Redesigning a minibinder for a Streptomyces ATPase domain

The target was a histidine kinase-like ATPase domain-containing protein from Streptomyces: MITAFTLATTLTAVPVSVTQVRHDAMAAAAEHGLDRQHPAVDAWLVALSELASNCVRHAAATSPTFDVRLTIDQDSLALAVHDRHPRQPVALSEPHADDSGGWGLFLVQQLVTEAGGHTSVDPDTDGHGKTILVHLPCSNPTSPAR

The starting design was a minibinder of 73 residues: MSKFTEEERRKGLRKSANLLRNIVIRWREEGHMSDEEFKKLMKIANKKEFKEKDARELVRLLEEIARKYNVEL

Backbone model:
């Protein structure tokens, strides 16, 4: 598989960083002819925004930075978000009523799954952080539509 | 397990410093920063080897200024 685009960067955990990386992802998608209305592209952008915002919310208790990788492959979109906050995000483990305004991380997991993708958590070997991974097929998957 | 190389993190930290530097410049132009504050923040943002400790200090100072002038970071 040939990677058409990858961006790996470290961001300060502040709201302007979320805005910037979302714009970078949107620009990359446009440069590679991806339709923003495609469910995989939408889920990719929503996941990025929600995961990065989560890093910002936890910055005072952990590291002042987080890492993001955006990948556009021939047949898939991928996202990795790494921070040094070891707790599992609520949206990846349990739905909850405190999803306000943005529907929280639970909606991200639902959108990714509905687009035929999956999410996972890869803890750091030192136990002081984790990487949340999102993989979305960008081709036409045979999974049921929802 | 880390999905990121040290070089990727170093380059990303430089980009992060540049993003924050643009905020420092904008806030100075908008009157939300003294000359002394500007010099101190620019010194941190312009460090050749901008590291996580520098990001922590820069953000802390910017948050203090944000509260002082009621602006958003």
């Amino acid at each position: 598989m040939i990677t058409a685009f990858t961006l790996a960067t470290t961001l300060t955990a502040v709201p302007v960083s979320v805005t910037q990386v979302r714009h970078d992802a949107m620009a990359a998608a446009a440069e590679h002819g991806l339709d923003r209305q495609h469910p995989a592209v939408d889920a990719w952008l929503v996941a990025l925004s929600e995961l990065a915002s989560n890093c910002v919310r936890h910055a005072a208790a952990t590291s002042p930075t987080f890492d993001v990788r955006l990948t556009i492959d021939q047949d898939s979109l991928a996202l990795a978000v790494h921070d040094r906050h070891p707790r599992q995000p609520v949206a990846l483990s349990e739905p909850h009523a405190d999803d306000s305004g943005g529907w929280g991380l639970f909606l991200v997991q639902q959108l990714v799954t509905e687009a035929g993708g999956h999410t996972s958590v890869d803890p750091d070997t030192d136990g002081h952080g984790k990487t949340i991974l999102v993989h979305l097929p960008c081709s036409n998957p045979t999974s049921p539509a929802r | 397990m880390s999905k990121f190389t040290e070089e990727e993190r170093r380059k990303g930290l430089r980009k992060s410093a540049n993003l924050l530097r643009n905020i420092v410049i904008r806030w100075r132009e908008e009157g939300h920063m003294s000359d002394e504050e500007f010099k101190k923040l620019m010194k941190i943002a312009n460090k050749k080897e901008f590291k996580e400790k520098d990001a922590r200090e820069l953000v802390r100072l910017l948050e203090e200024i944000a509260r002082k002038y009621n602006v958003e970071l």

The site combined a stretch of the target's β-strands with the beginning of a neighboring helix. The binder's N-terminal loop lay over the strands near target Arg69 and His82, while its first helix ran past target Ala8, Thr10 and Thr12 to Val16. Its third helix met the target loops carrying Val14 and Pro64.

All structures and binding effects here were computed with a predictive model, not measured. Each variant was made from, and compared with, the best design up to that point, called the working design. Swaps always refer to binder positions.

1. G12N replaced a glycine in the first helix that only grazed target Thr9 and Thr10. In the prediction, the swap seemed to hurt binding badly, and it was dropped. The variant could not be placed reliably on the target. Glycine has no side chain, so it probably let the helix approach the strand more closely than asparagine could.

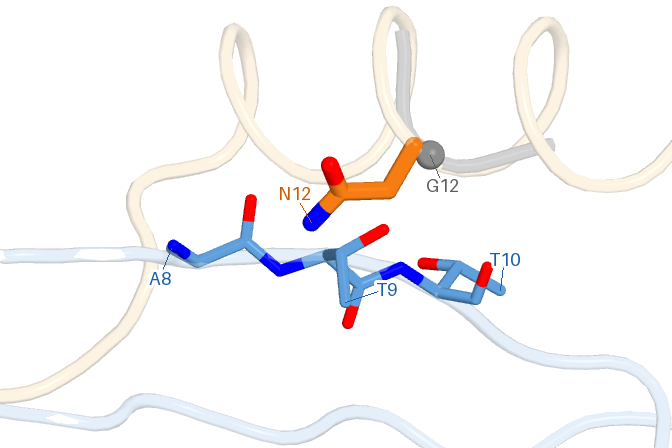
G12N laid onto the earlier design's pose, with the old residue in gray, the new side chain in orange, and target Ala8, Thr9 and Thr10 in blue. Dashes in these pictures mark polar contacts in a single prediction; only those that persist from model to model count as bonds in the text.

2. K51T and E63H changed a loop lysine and a third-helix glutamate, neither in regular contact with the target. The pair was predicted to favor complex formation, and both entered the working design. Neither new residue settled against the target, though binder Leu19 gained packing with target Gln20 and binder Arg9 lost its packing with target Asp67. These shifts do not clearly explain the gain, and neither swap can be credited alone.

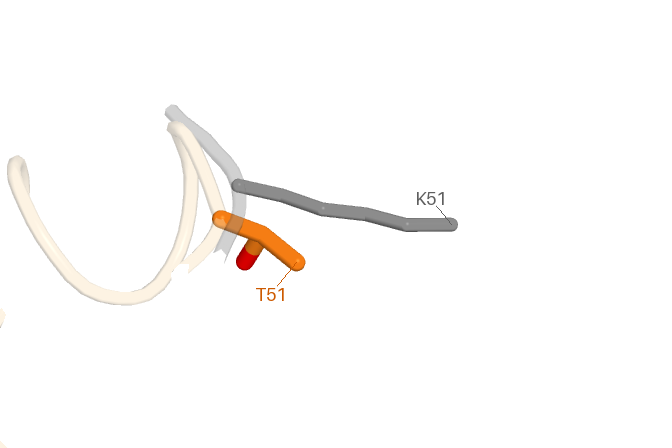
K51T, with no target residue near enough to be drawn.

3. K15R exchanged a first-helix lysine that had no lasting target partner. By the model's reckoning, this variant was a stronger binder than the working design, and it took over. Arg15 formed a salt bridge with target Asp24. Since both side chains are positive, the benefit probably came from arginine's longer reach and its broad guanidinium group, which pairs well with a carboxylate.

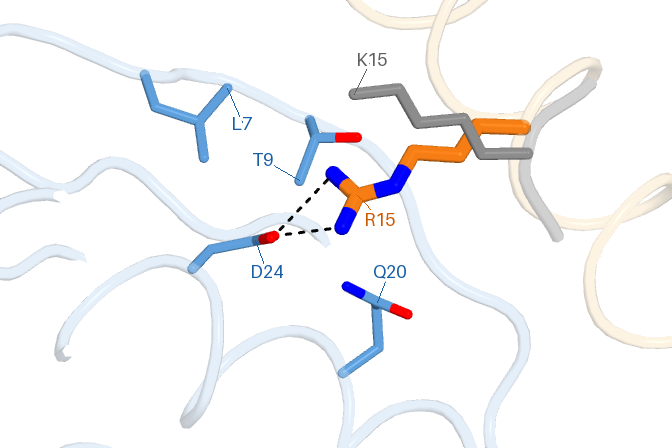
K15R with target Leu7, Thr9, Gln20 and Asp24.

4. A55L enlarged a third-helix alanine that lightly brushed target Thr12, Pro64 and Thr65. Computed binding was much weaker, so alanine stayed. No dependable bound arrangement emerged. The gap there likely had room for a methyl group but too little for leucine.

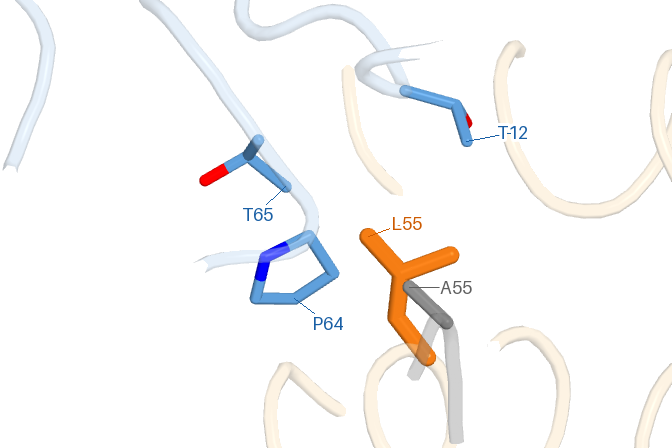
A55L with target Thr12, Pro64 and Thr65.

5. R15M put methionine in place of the first-helix arginine paired with target Asp24. Predicted affinity went down, and arginine was retained. Met15, long but uncharged, found no consistent partner. Taken with the earlier lysine, this suggests that the position paid off when it actually formed the salt bridge, and that neither length nor charge alone sufficed.

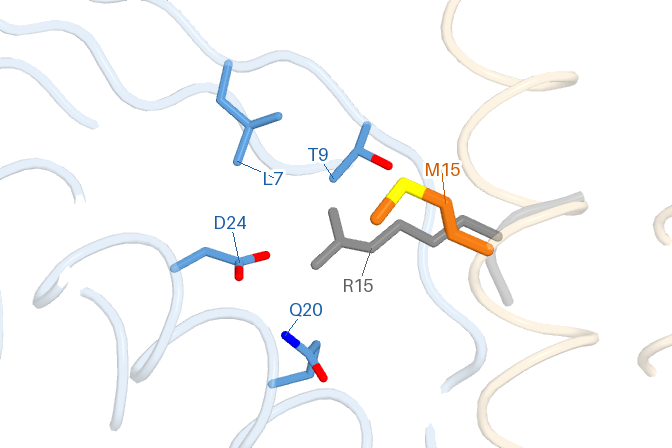
R15M with target Leu7, Thr9, Gln20 and Asp24.

6. E8A and L19I both altered the first helix. Binder Glu8 had rested against target Ala8 and formed a salt bridge with target Arg69, while binder Leu19 had leaned on target Gln20. The computational call was far worse, and both swaps were discarded. The model found no trustworthy pose. Losing the salt bridge is a plausible cause, but isoleucine's branching near the backbone may also have fitted poorly, and the two effects cannot be separated.

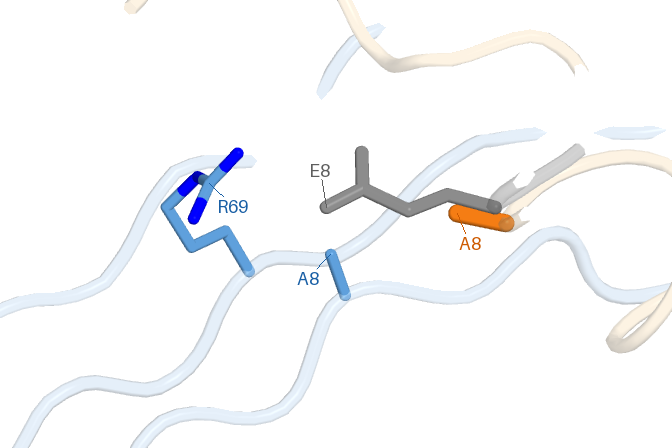
E8A with target Ala8 and Arg69.

7. H63K revisited the third helix, where the histidine made no sustained target contact. The swap seemed not to matter for predicted binding, and His63 remained. Lysine did not engage the target either, which probably explains the tolerance. Elsewhere, binder Ser16 stopped packing against target Thr12 at no evident cost.

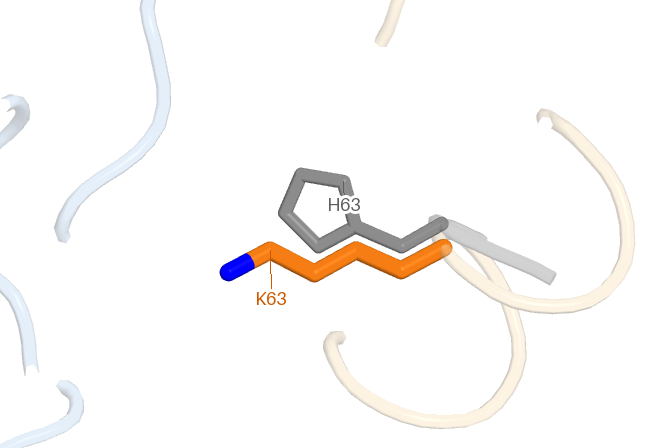
H63K, with no target residue within drawing distance.

8. K3H changed a lysine in the N-terminal loop. In the starting design it had also touched target Asp122, Thr131 and Leu133, but by now it held only a backbone hydrogen bond to target Arg69. The model indicated that the swap likely favored complex formation, and it was carried forward. His3 kept the backbone bond, hydrogen-bonded to Asp122 and nestled against Thr131 and Leu133. Nearby, binder Phe4 gained packing with target Ala80 and binder Arg9 regained it with target Asp67, while binder Ser16 lost it with target Thr12. A compact polar ring may have seated the loop more firmly than a flexible lysine.

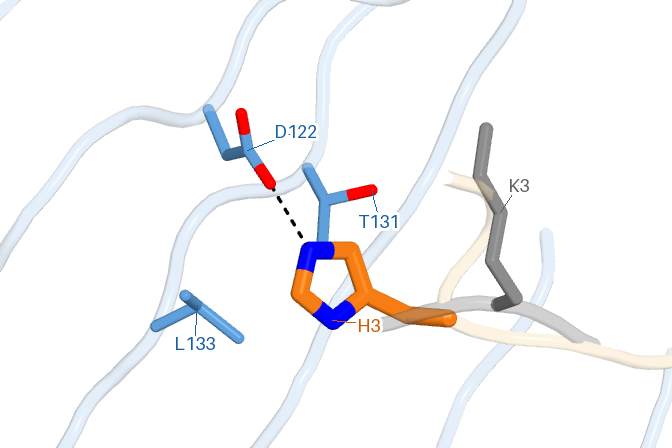
K3H with target Asp122, Thr131 and Leu133.

9. M1S shortened the binder's first residue, which had only skimmed target Asp122. As modelled, the variant was about as good a binder as the working design, and it was not adopted. Ser1 lay against target His82, but a small contact at a presumably mobile chain end may be worth little.

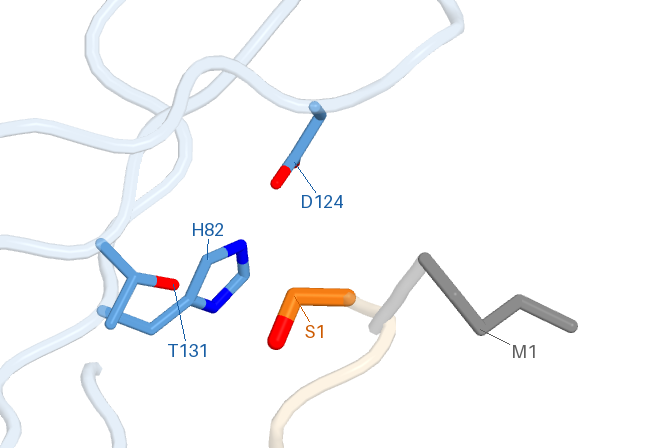
M1S with target His82, Asp124 and Thr131, the old binder laid onto the new pose.

10. R56A trimmed a third-helix arginine that rested on target Pro64. Computed binding was essentially unaltered, and the working design kept arginine. Ala56 still reached Pro64, suggesting that the useful packing came from atoms near the backbone and that the charged tip added little.

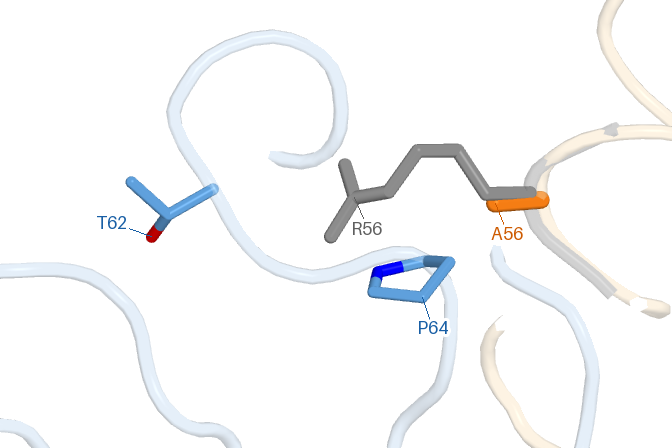
R56A with target Thr62 and Pro64.

11. I23V removed one carbon from a first-helix residue in contact with target Val16. Predicted affinity went up, and the swap joined the working design. Binder Val23 still touched Val16. Farther away, target Arg84 formed a salt bridge with binder Glu52, though it also came near the like-charged binder Arg9. The smaller side chain may have let the binder settle a little differently, but the local contact alone does not explain the gain.

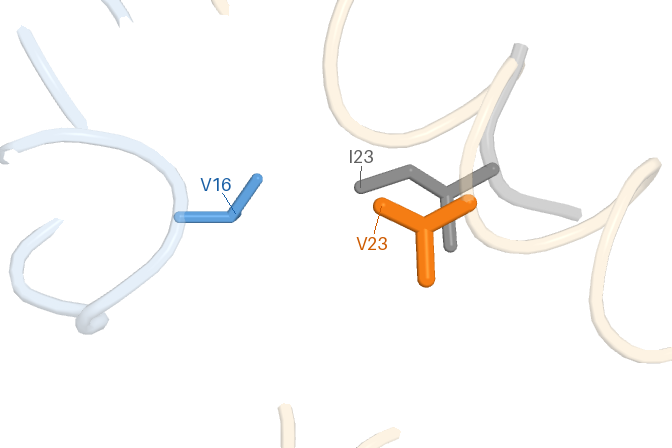
I23V with target Val16.

12. H3P replaced the loop histidine that hydrogen-bonded to target Asp122, lay against target Thr131 and Leu133, and held target Arg69 through its backbone. The model's call was worse, so histidine stayed. Pro3 preserved only the backbone bond, and binder Phe4 lost touch with target Ala80. This resembled the state just before K3H, supporting the idea that histidine's side-chain contacts were what helped.

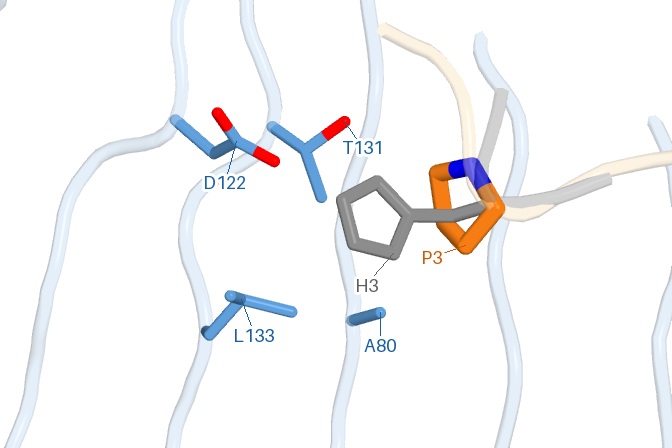
H3P with target Ala80, Asp122, Thr131 and Leu133.

13. F4Y added a hydroxyl to the loop phenylalanine lodged among target Ala8, Asp67, Val68, Arg69, Ala80 and His82. It seemed to hurt predicted binding severely and was rejected. Tyr4 made hydrogen bonds to the target backbone at Arg69 and Ala80 but lost packing with both alanines. The pocket probably fitted phenylalanine closely, so the new bonds could not repay the cost of shifting the ring and burying a polar group.

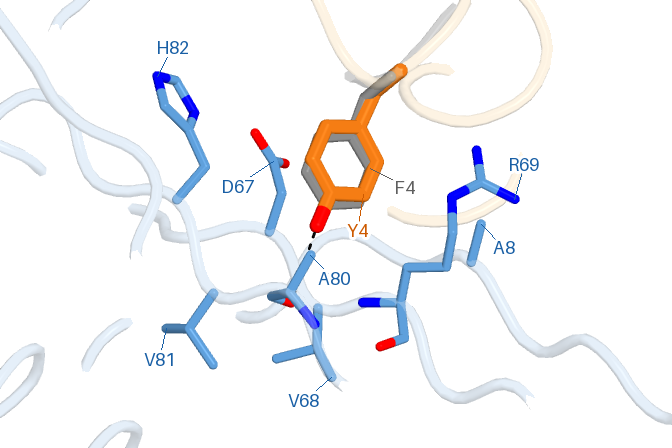
F4Y with target Ala8, Asp67, Val68, Arg69, Ala80, Val81 and His82.

14. L19H and K47I changed the first-helix leucine touching target Val16 and Gln20, along with a loop lysine that had no regular target contact. Together they were predicted to strongly disfavor complex formation, and neither was kept. His19 touched only Gln20, Ile47 found no partner, and binder Val23 also lost its hold on target Val16. A polar ring disrupting this hydrophobic cluster is the likelier explanation, although K47I could have contributed.

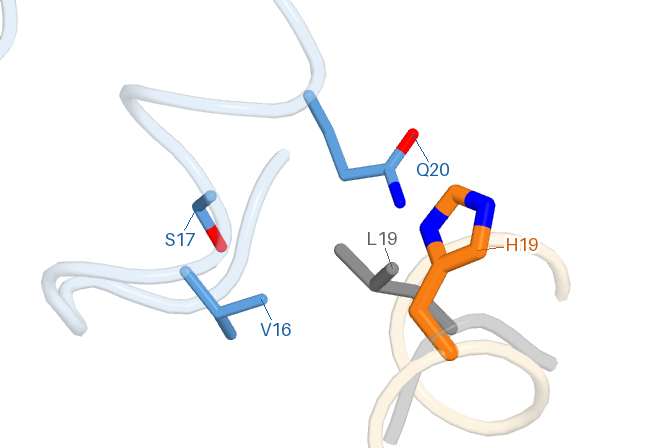
L19H with target Val16, Ser17 and Gln20.

15. R9A and L13N both fell in the first helix. Binder Arg9 had packed against target Asp67 and formed a salt bridge with it, while sitting near the positive target Arg84. Binder Leu13 had covered target Thr10. In the model's estimation this was a far weaker binder than the working design, which stood unchanged. No convincing pose was found. Any relief of charge repulsion was presumably outweighed by loss of the salt bridge, the leucine's packing or both.

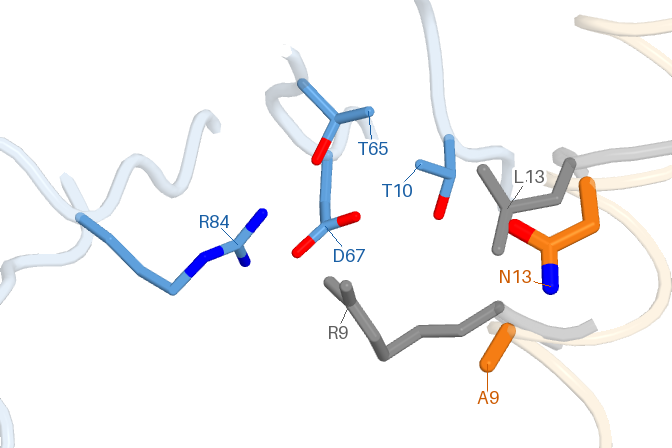
R9A and L13N laid onto the earlier design's pose, with target Thr10, Thr65, Asp67 and Arg84.

16. L73F made the binder's C-terminal residue aromatic, where leucine had lain against target Val14. Computed binding was about the same, and leucine was retained. Phe73 kept that contact and added a backbone-to-backbone hydrogen bond with target Val16, while binder Glu52 lost its salt bridge to target Arg84. The gain and loss may have offset each other, or both may have been minor.

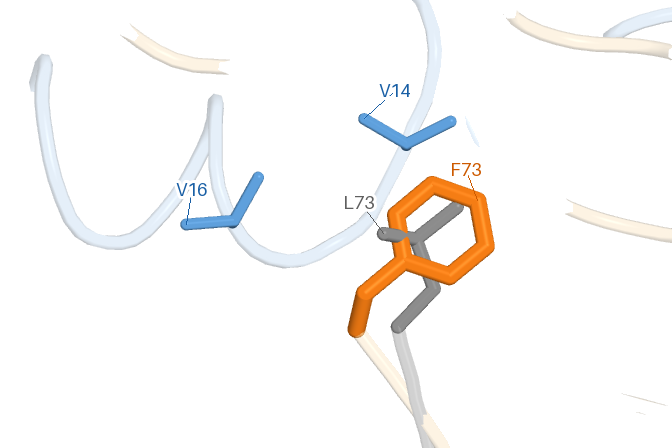
L73F with target Val14 and Val16.

The best design overall was variant 11, which carried K3H, K15R, I23V, K51T and E63H. Its interface was modelled with confidence, and it was predicted to bind far better than the starting design.

Its sequence was: MSHFTEEERRKGLRRSANLLRNVVIRWREEGHMSDEEFKKLMKIANKKEFTEKDARELVRLLHEIARKYNVEL

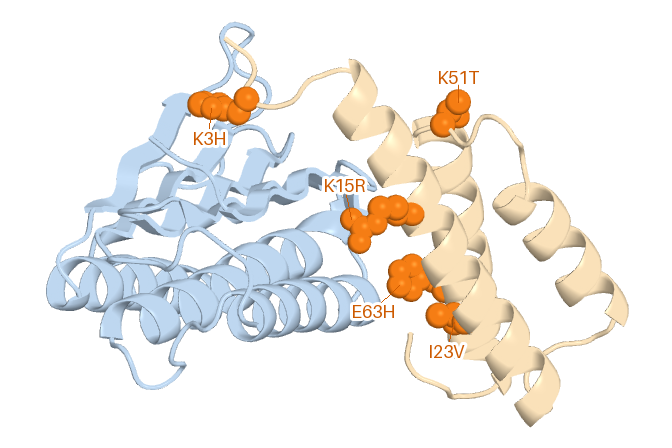
The whole final complex, with the target in pale blue, the binder in pale orange and the side chains that differ from the start as orange spheres.

Taken together, the predictions favored a binder that anchored its N-terminal loop on the target's strands. That meant histidine at position 3, reaching target Asp122, Thr131 and Leu133, and phenylalanine at position 4, filling the pocket beside target Arg69 and His82. In the first helix they favored arginine at 15 to pair with target Asp24, and valine at 23 against target Val16. Binder Glu8 and Arg9 supplied opposite charges for target Arg69 and Asp67, while binder Leu13 and Leu19 supplied hydrophobic packing. These four looked worth preserving, although they were only ever changed in double swaps.

The predictions argued against more bulk at binder Gly12 and Ala55, where light contact probably signalled a tight fit. They also disfavored proline at 3, tyrosine at 4 and methionine at 15. Binder positions 1, 56, 63 and 73 each tolerated a single swap. Extra hydrogen bonds did not by themselves improve predicted binding, and the model appeared to prefer side chains that added polar contacts while leaving the close packing intact.